# Mutations in a nanobody designed against a HigA family antidote protein

The target was a bacterial addiction module antidote protein of the HigA family.

Target sequence: MAIAREQLKDMDFRDVATGILLAPVHPGEVLLQDFIEPLGLTRYKVAKLAGVQQRRIDEICAGTRGVTGDTALRLARLFGTDAAFWVNLQAQYDLETTYRALHERIEAEVTPLALAA

Starting nanobody, numbered sequentially: QVQLQESGGGLVAAGGSLRLSCAASGNIFSIRAMGWYRQAPGKERELVASIYYSNGELYADSVKGRFTISRDNAKNTVYLAMASLKPEDTAVYYCAARLKGSGPYFPFSEEAYDYWGQGTQVTVSS

Modelled complex:
């Protein structure tokens, strides 16, 4: 997982710039609403099938635990996605929540380097 | 109230490349995911690739390694870069958008998508 310089410039902060707030989307919301519920599964069943404790799935779905590489690989195998799908959702969530909380402080504390092409 | 406009389809030789574009307008802040579906004659519409607002990318197994989905947020546009095209990729390609809060549909299901473009023909000659 890596964020290239161009990808950082292209990351979606429109909600901050336009004054229209969109809640950051936790990977657990996607897991629960788009994968677990539509397939008629329960969090318990997903935990059993993914070989993890139920608490891990519960906390991810509640938005209180992130998706690690281990969980991403397990969910990818279970649901037929790439593992990067889950890792990228987590990375975007972390970046958006951190941007909203800290961007003014970071911009005050860190000066861009003057780089030649 | 989302409008989707595809472009970039056409005729291409096997092994060639194309890039499809889908520009979104209207209530674009409600979009959770955008993607591409395709329908060949006599077949059901199938997912090709989808990208979530939060950068998750999904691909059908048949296009992995050959197609790349991406988005340009400044232009509200999603792209499908198609490489190593095969005659089997011949189809009408539809842009689709899924709204936040849409019903409980699995993202590989076409029912997960609330708005659809008119389609653009991609024809890959052998």
């Amino acid at each position: 997982m890596a964020i290239a310089r161009e990808q950082l410039k292209d990351m979606d902060f429109r909600d901050v710039a336009t004054g229209i707030l969109l809640a950051p989307v936790h990977p657990g919301e996607v897991l629960l609403q788009d994968f677990i519920e539509p397939l008629g599964l329960t969090r318990y069943k997903v935990a059993k099938l993914a070989g993890v404790q139920q608490r891990r799935i519960d906390e991810i779905c509640a938005g209180t635990r992130g998706v690690t590489g281990d969980t991403a690989l397990r969910l990818a195998r279970l649901f037929g996605t790439d593992a990067a799908f889950w890792v990228n959702l987590q990375a975007q969530y972390d970046l958006e929540t951190t941007y909203r909380a800290l961007h003014e402080r970071i911009e005050a504390e860190v000066t861009p380097l003057a780089l030649a092409a | 109230q989302v409008q989707l406009q595809e472009s970039g389809g056409g005729l291409v030789a096997a092994g060639g490349s194309l890039r499809l574009s889908c520009a979104a307008s209207g209530n674009i802040f409600s979009i959770r995911a955008m993607g591409w579906y395709r329908q060949a004659p006599g077949k059901e519409r199938e997912l090709v690739a989808s990208i979530y607002y939060s950068n998750g990318e999904l691909y059908a197994d048949s296009v992995k390694g050959r197609f790349t989905i991406s988005r340009d947020n400044a232009k509200n546009t999603v792209y499908l870069a198609m490489a190593s095209l095969k005659p089997e990729d011949t189809a009408v390609y539809y842009c689709a958008a899924r709204l936040k809060g849409s019903g409980p549909y699995f993202p590989f299901s076409e029912e997960a998508y609330d708005y659809w473009g008119q389609g653009t023909q991609v024809t890959v000659s052998s």

Nothing was tested experimentally, so all structures and effects on binding are computed predictions.

## Round 1: S to L at position 109

The binder's S109, in CDR3, had no lasting contact with the target. With L in its place, the binder was predicted to bind much as before, and the starting design remained the reference. L109 also made no lasting contact, so its larger hydrophobic surface apparently went unused.

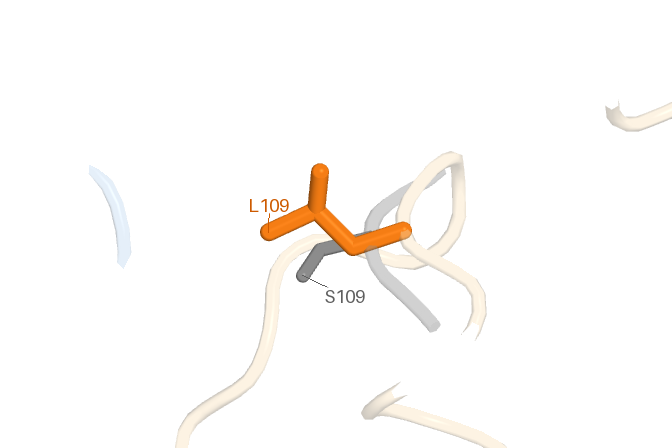
S to L at position 109, with the old side chain gray and the new one orange; target residues, blue in close-ups, are too distant to appear. Throughout, dashed lines are the polar contacts of just the one model drawn; a bond that most other predictions lack is treated as absent in the text.

## Round 2: K to Y at position 100 and P to Y at position 104

In CDR3, K100 had no stable target contact, and P104 lay against the target's P38. Predicted binding after both mutations was essentially unchanged, and neither was kept. Y100 only grazed the target's V25, while Y104 rested on Q33 instead of P38, suggesting an even exchange of contacts.

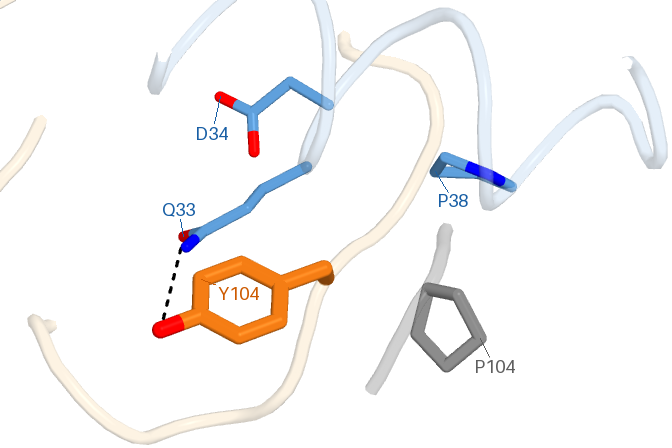
P to Y at position 104, with target Q33, D34 and P38.

## Round 3: P to L at position 107

P107 of CDR3 packed against the target's D34 and F35. The leucine mutant showed diminished binding in the prediction and was discarded. L107 touched the same residues, and the binder even gained a hydrogen bond from R32 to target Q33 and packing of Y53 on target V25. These contacts did not explain the decline; proline's rigid ring may have helped shape the loop.

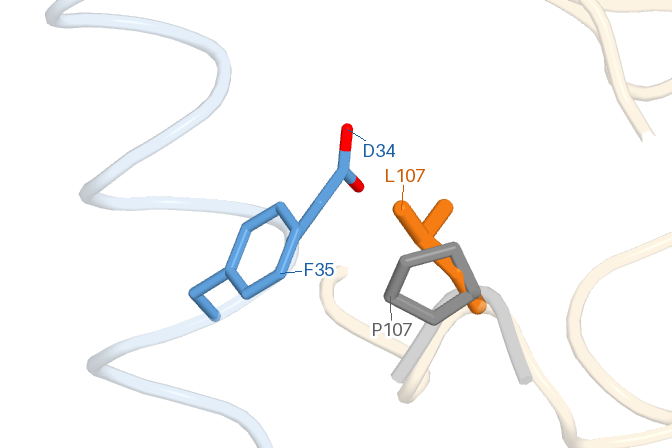
P to L at position 107, with target D34 and F35.

## Round 4: R to Y at position 32

R32, in CDR1, formed salt bridges with the target's E29 and D34. Swapping in Y gave a stronger predicted binder, which became the reference. Y32 packed on target V25 and D34 and hydrogen-bonded to D34, although the binder's Y52 stopped packing on that aspartate. The binder's K100 took over the salt bridge to E29 and settled against target L22. Tyrosine probably suited this mixed surface by supplying both a nonpolar ring and a hydroxyl, while a neighbor covered the acidic E29.

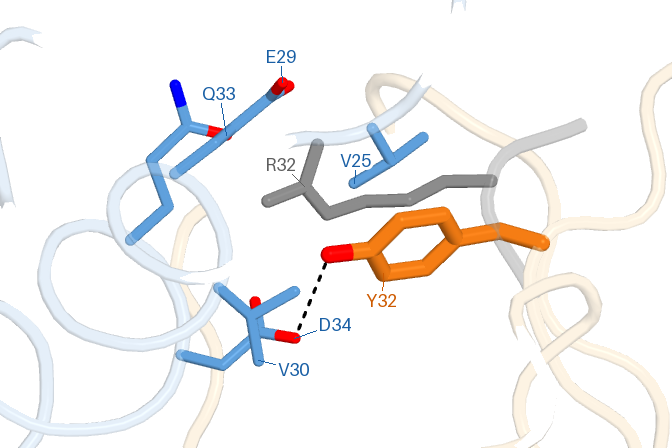
R to Y at position 32, with target V25, E29, V30, Q33 and D34.

## Round 5: G to V at position 56 and L to H at position 58

In CDR2, G56 brushed the target's F85 and L89, and L58 packed on T81 and F85. With both mutations, the binder was predicted to bind far less avidly, and the pair was rejected. No reliable bound structure emerged. Valine may have crowded a space that fitted glycine, or histidine may have been too polar beside F85; the effects could not be separated.

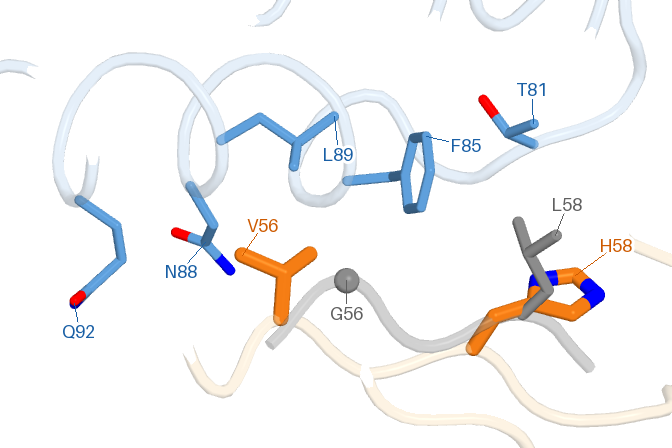
G to V at position 56 and L to H at position 58, with target T81, F85, N88, L89 and Q92.

## Round 6: Y to R at position 52 and F to I at position 106

Y52 of CDR2 lay against the target's V30 and F85 and hydrogen-bonded to D34, while F106 of CDR3 covered F35, P38 and L39. Modelled binding after these mutations was sharply reduced, and the reference stood. The mutant could not be placed on the target with confidence. Both mutations removed an aromatic ring from a hydrophobic surface, and either could have been responsible.

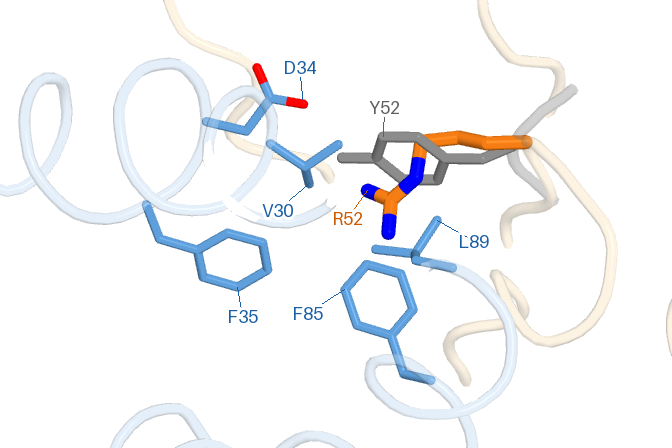
Y to R at position 52, overlaid on the earlier design's pose, with target V30, D34, F35, F85 and L89.

## Round 7: L to D at position 58

L58, which rested on the target's T81 and F85, was now changed alone. The aspartate mutant had greatly diminished predicted binding and was dropped. Its bound position was uncertain. A carboxylate would be poorly suited to the face of F85 and might be repelled by the target's nearby D82. A need for nonpolar packing here would also fit the histidine result in round 5.

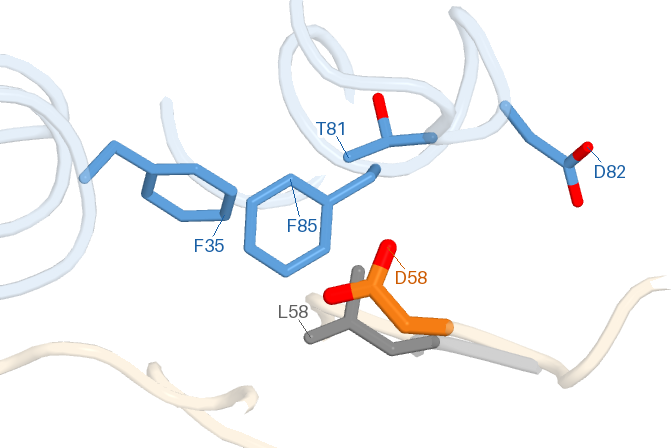
L to D at position 58, overlaid on the earlier design's pose, with target F35, T81, D82 and F85.

## Round 8: E to I at position 57 and K to R at position 100

E57 of CDR2 skimmed the target's F85, while K100 packed on L22 and formed a salt bridge with E29. With I and R swapped in, the design was predicted to be a stronger binder and became the reference. I57 still only skimmed F85. R100 kept the salt bridge and hydrogen-bonded to the backbone of target A23 and P24, and the binder's S54 came against target Q92. Arginine's branched tip can serve several acceptors at once, a plausible advantage, but removing the charge at position 57 may also have helped.

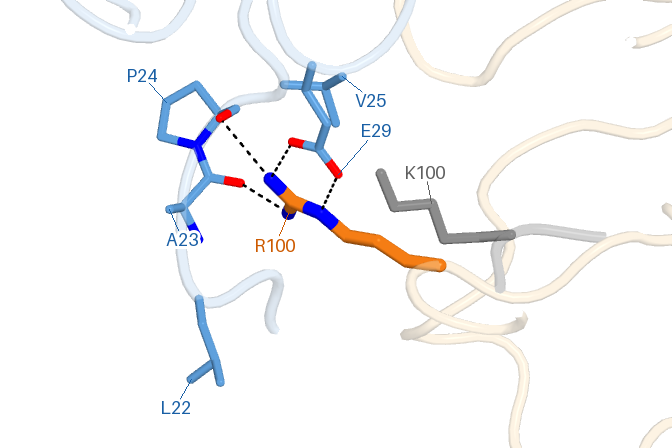
K to R at position 100, with target L22, A23, P24, V25 and E29.

## Round 9: Y to K at position 53 and Y to G at position 105

Y53 of CDR2 lay against the target's R14, and Y105 of CDR3 made a backbone-to-backbone hydrogen bond with Q33. With both mutations, the binder was expected to bind more avidly, and it replaced the reference. K53 formed a salt bridge with target D15, and G105 preserved the backbone bond, which needs no side chain. The binder's F29 also gained packing on D15, while its framework residue N73 packed on target D12 and made a backbone hydrogen bond to R14. The new charge pair offered a likely explanation, although neither mutation was tried alone.

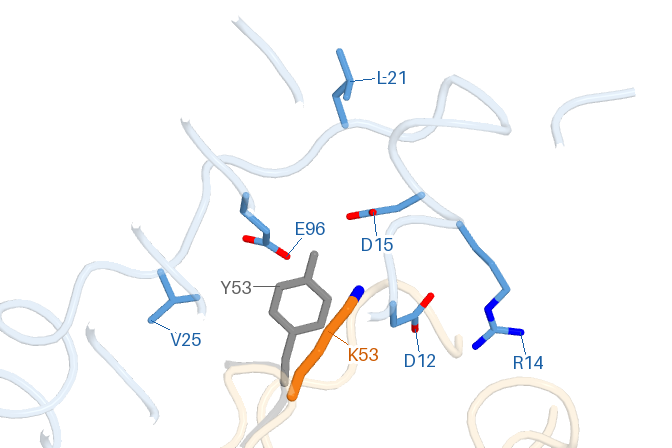
Y to K at position 53, with target D12, R14, D15, L21, V25 and E96.

## Round 10: I to W at position 57 and F to R at position 106

I57 lightly touched the target's F85, and F106 spanned F35, P38 and L39. Predicted binding after the two mutations was greatly reduced, so neither was retained. W57 reached target N88 and the binder's Y32 gained packing on V30, but R106 held only P38, and the binder's P107 lost target F35. Placing a charge on this hydrophobic patch probably loosened CDR3, though the bulky tryptophan could have contributed.

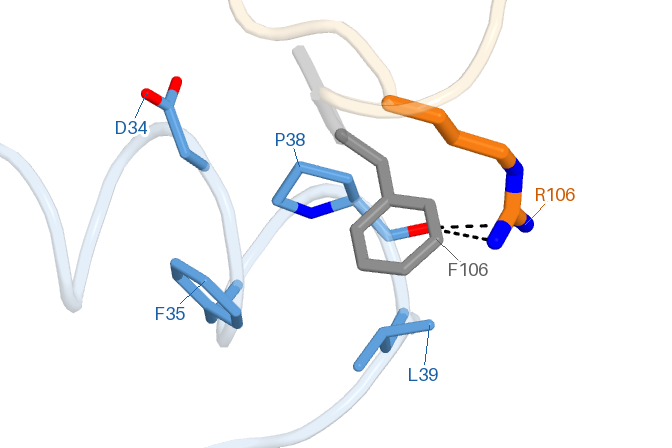
F to R at position 106, with target D34, F35, P38 and L39.

## Round 11: F to D at position 29 and S to A at position 54

The binder's F29, in CDR1, packed on the target's R14, D15 and I20, and S54 lay against Q92. The double mutant largely preserved predicted binding, leaving the reference in place. D29 only grazed target T18 and L22, and the binder's N73 and N76 lost their hydrogen bonds to R14. A54 shifted to target V25, while the binder's N55 packed on Q92. Either the lost contacts mattered little or the new ones offset them.

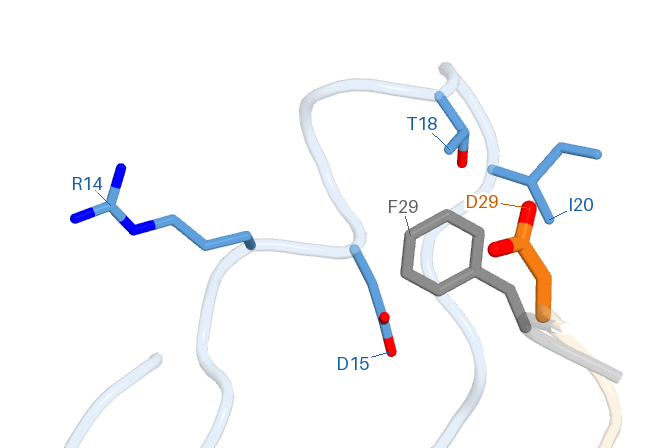
F to D at position 29, with target R14, D15, T18 and I20.

## Round 12: S to A at position 54 and F to Y at position 106

S54 touched the target's Q92, and F106 sat on F35, P38 and L39. With A and Y swapped in, the design was modelled to bind about as well as the reference and was not adopted. A54 again moved to target V25, with the binder's N55 packing on Q92. Y106 kept the phenylalanine's partners. Alongside the I and R variants, this suggested that an aromatic ring suited position 106, although each was accompanied by another mutation.

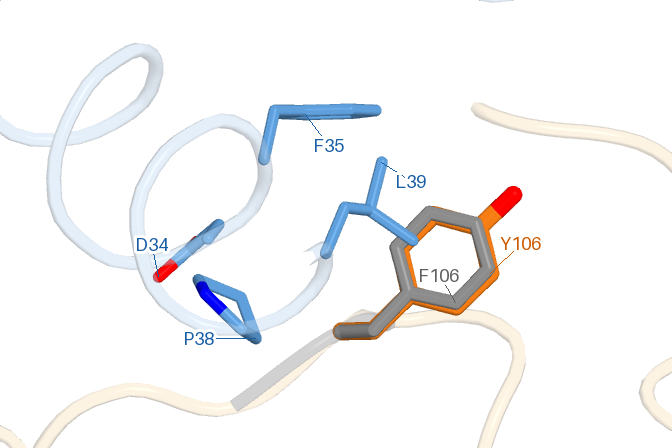
F to Y at position 106, with target D34, F35, P38 and L39.

## Round 13: F to D at position 29 and S to D at position 109

F29 rested on the target's R14, D15 and I20, whereas S109 had no persistent partner. With both aspartates, the binder was expected to bind much as before, and the reference was retained. Neither aspartate engaged the target steadily, and the binder's S54 left target Q92. The packing of F29 thus appeared dispensable.

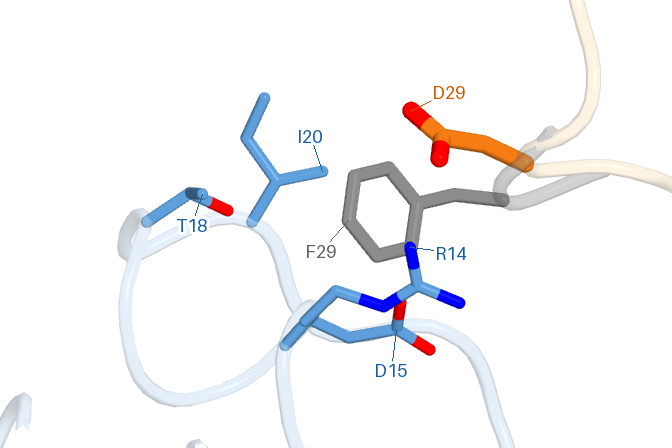
F to D at position 29, with target R14, D15, T18 and I20.

## Round 14: R to L at position 98 and G to K at position 105

In CDR3, R98 formed a salt bridge with the target's D34, and G105 bonded through its backbone to that of Q33. Computed binding after the mutations fell steeply, and both were discarded. L98 made no stable contact, and the binder's F29 lost target D15. K105 kept the backbone bond, as Y and G had. The missing salt bridge was therefore the likelier cause, although a cost from the lysine could not be excluded.

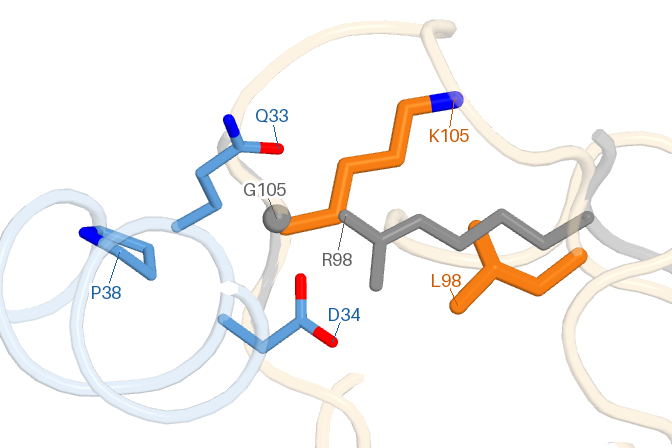
G to K at position 105 and R to L at position 98, with target Q33, D34 and P38.

## Round 15: Y to G at position 32 and Y to A at position 52

Both tyrosines hydrogen-bonded to the target's D34; Y32 also packed on V25 and D34, and Y52 on V30 and F85. The double mutant showed severely diminished predicted binding and was rejected. No dependable complex was obtained. Removing both rings and their hydroxyls probably stripped away central packing and left D34 short of partners, but each tyrosine's share was unresolved.

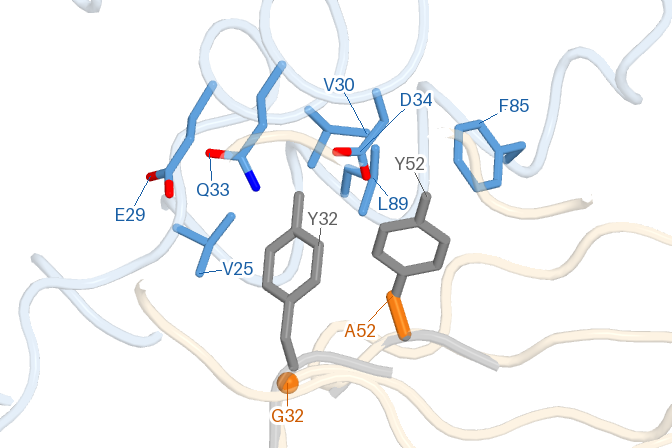
Y to A at position 52 and Y to G at position 32, overlaid on the earlier design's pose, with target V25, E29, V30, Q33, D34, F85 and L89.

## Round 16: F to D at position 29 and D to Q at position 114

F29 lay on the target's R14, D15 and I20, while D114 of CDR3 had no lasting contact. Swapping in D and Q left predicted binding close to that of the reference, which was kept. This time D29 formed a salt bridge with R14, but the binder's N73 and N76 lost their hydrogen bonds to that arginine, and its S54 left target Q92. Q114 remained unengaged. D29 had contacted the target differently in each variant with similar outcomes, suggesting a permissive edge of the interface.

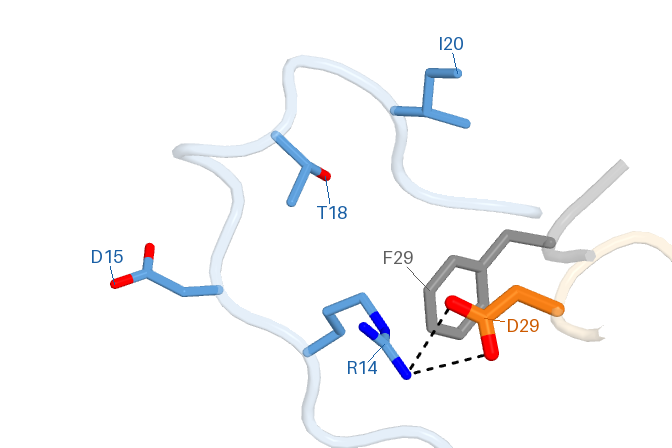
F to D at position 29, with target R14, D15, T18 and I20.

## Round 17: P to K at position 107

P107 sat against the target's D34 and F35. With K there, the binder was predicted to bind far less avidly, and the mutation was dropped. K107 found no stable partner, despite the acidic D34. The binder's F106 lost target F35 and its P104 lost E37, while R100 gained a hydrogen bond to the backbone of target P24. As with leucine, losing proline's rigidity may have been costly, and a charge probably suited the F35 surface even less.

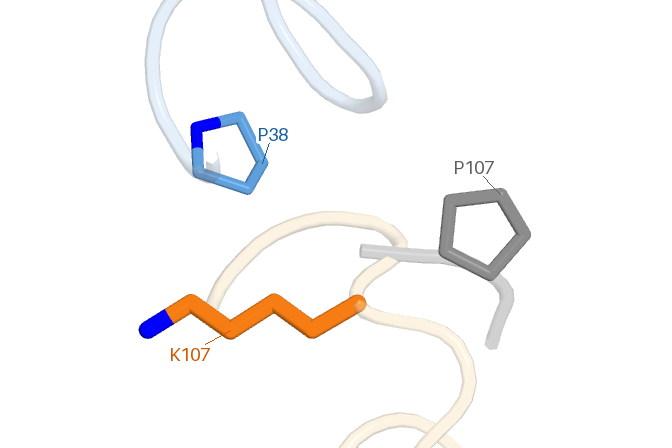
P to K at position 107, with the old binder overlaid on the new pose and target P38 drawn.

## The best design and the target's preferences

The best design came from round 9. It carried R to Y at position 32, Y to K at position 53, E to I at position 57, K to R at position 100 and Y to G at position 105. It was predicted to bind far better than the starting nanobody, with a confidently modelled interface.

Final sequence: QVQLQESGGGLVAAGGSLRLSCAASGNIFSIYAMGWYRQAPGKERELVASIYKSNGILYADSVKGRFTISRDNAKNTVYLAMASLKPEDTAVYYCAARLRGSGPGFPFSEEAYDYWGQGTQVTVSS

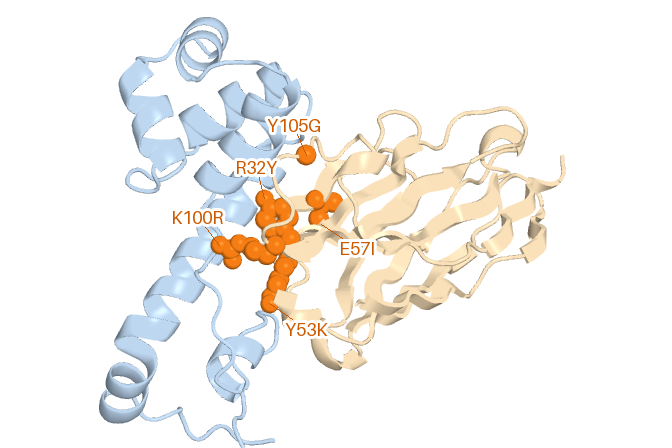
The final complex, with the target pale blue, the binder pale orange and side chains that differ from the start as orange spheres.

The predictions favored a binder that surrounded the target's D34 with tyrosines at positions 32 and 52 and an arginine at 98. They also favored nonpolar cover for the adjoining surfaces: L58 on target T81 and F85, F or Y at 106 on F35, P38 and L39, and P107 on D34 and F35. Further out, the preferred design paired R100 with target E29 and K53 with D15, though both arrived alongside other mutations. Position 105 bonded through its backbone, for which glycine sufficed, and positions 29, 54, 109 and 114 tolerated the mutations tried.

The clearest changes to avoid, according to single-mutation predictions, were an acidic residue at 58 and the replacement of P107. Paired mutations also argued against removing the aromatic rings at 32, 52 and 106 or the positive charge at 98.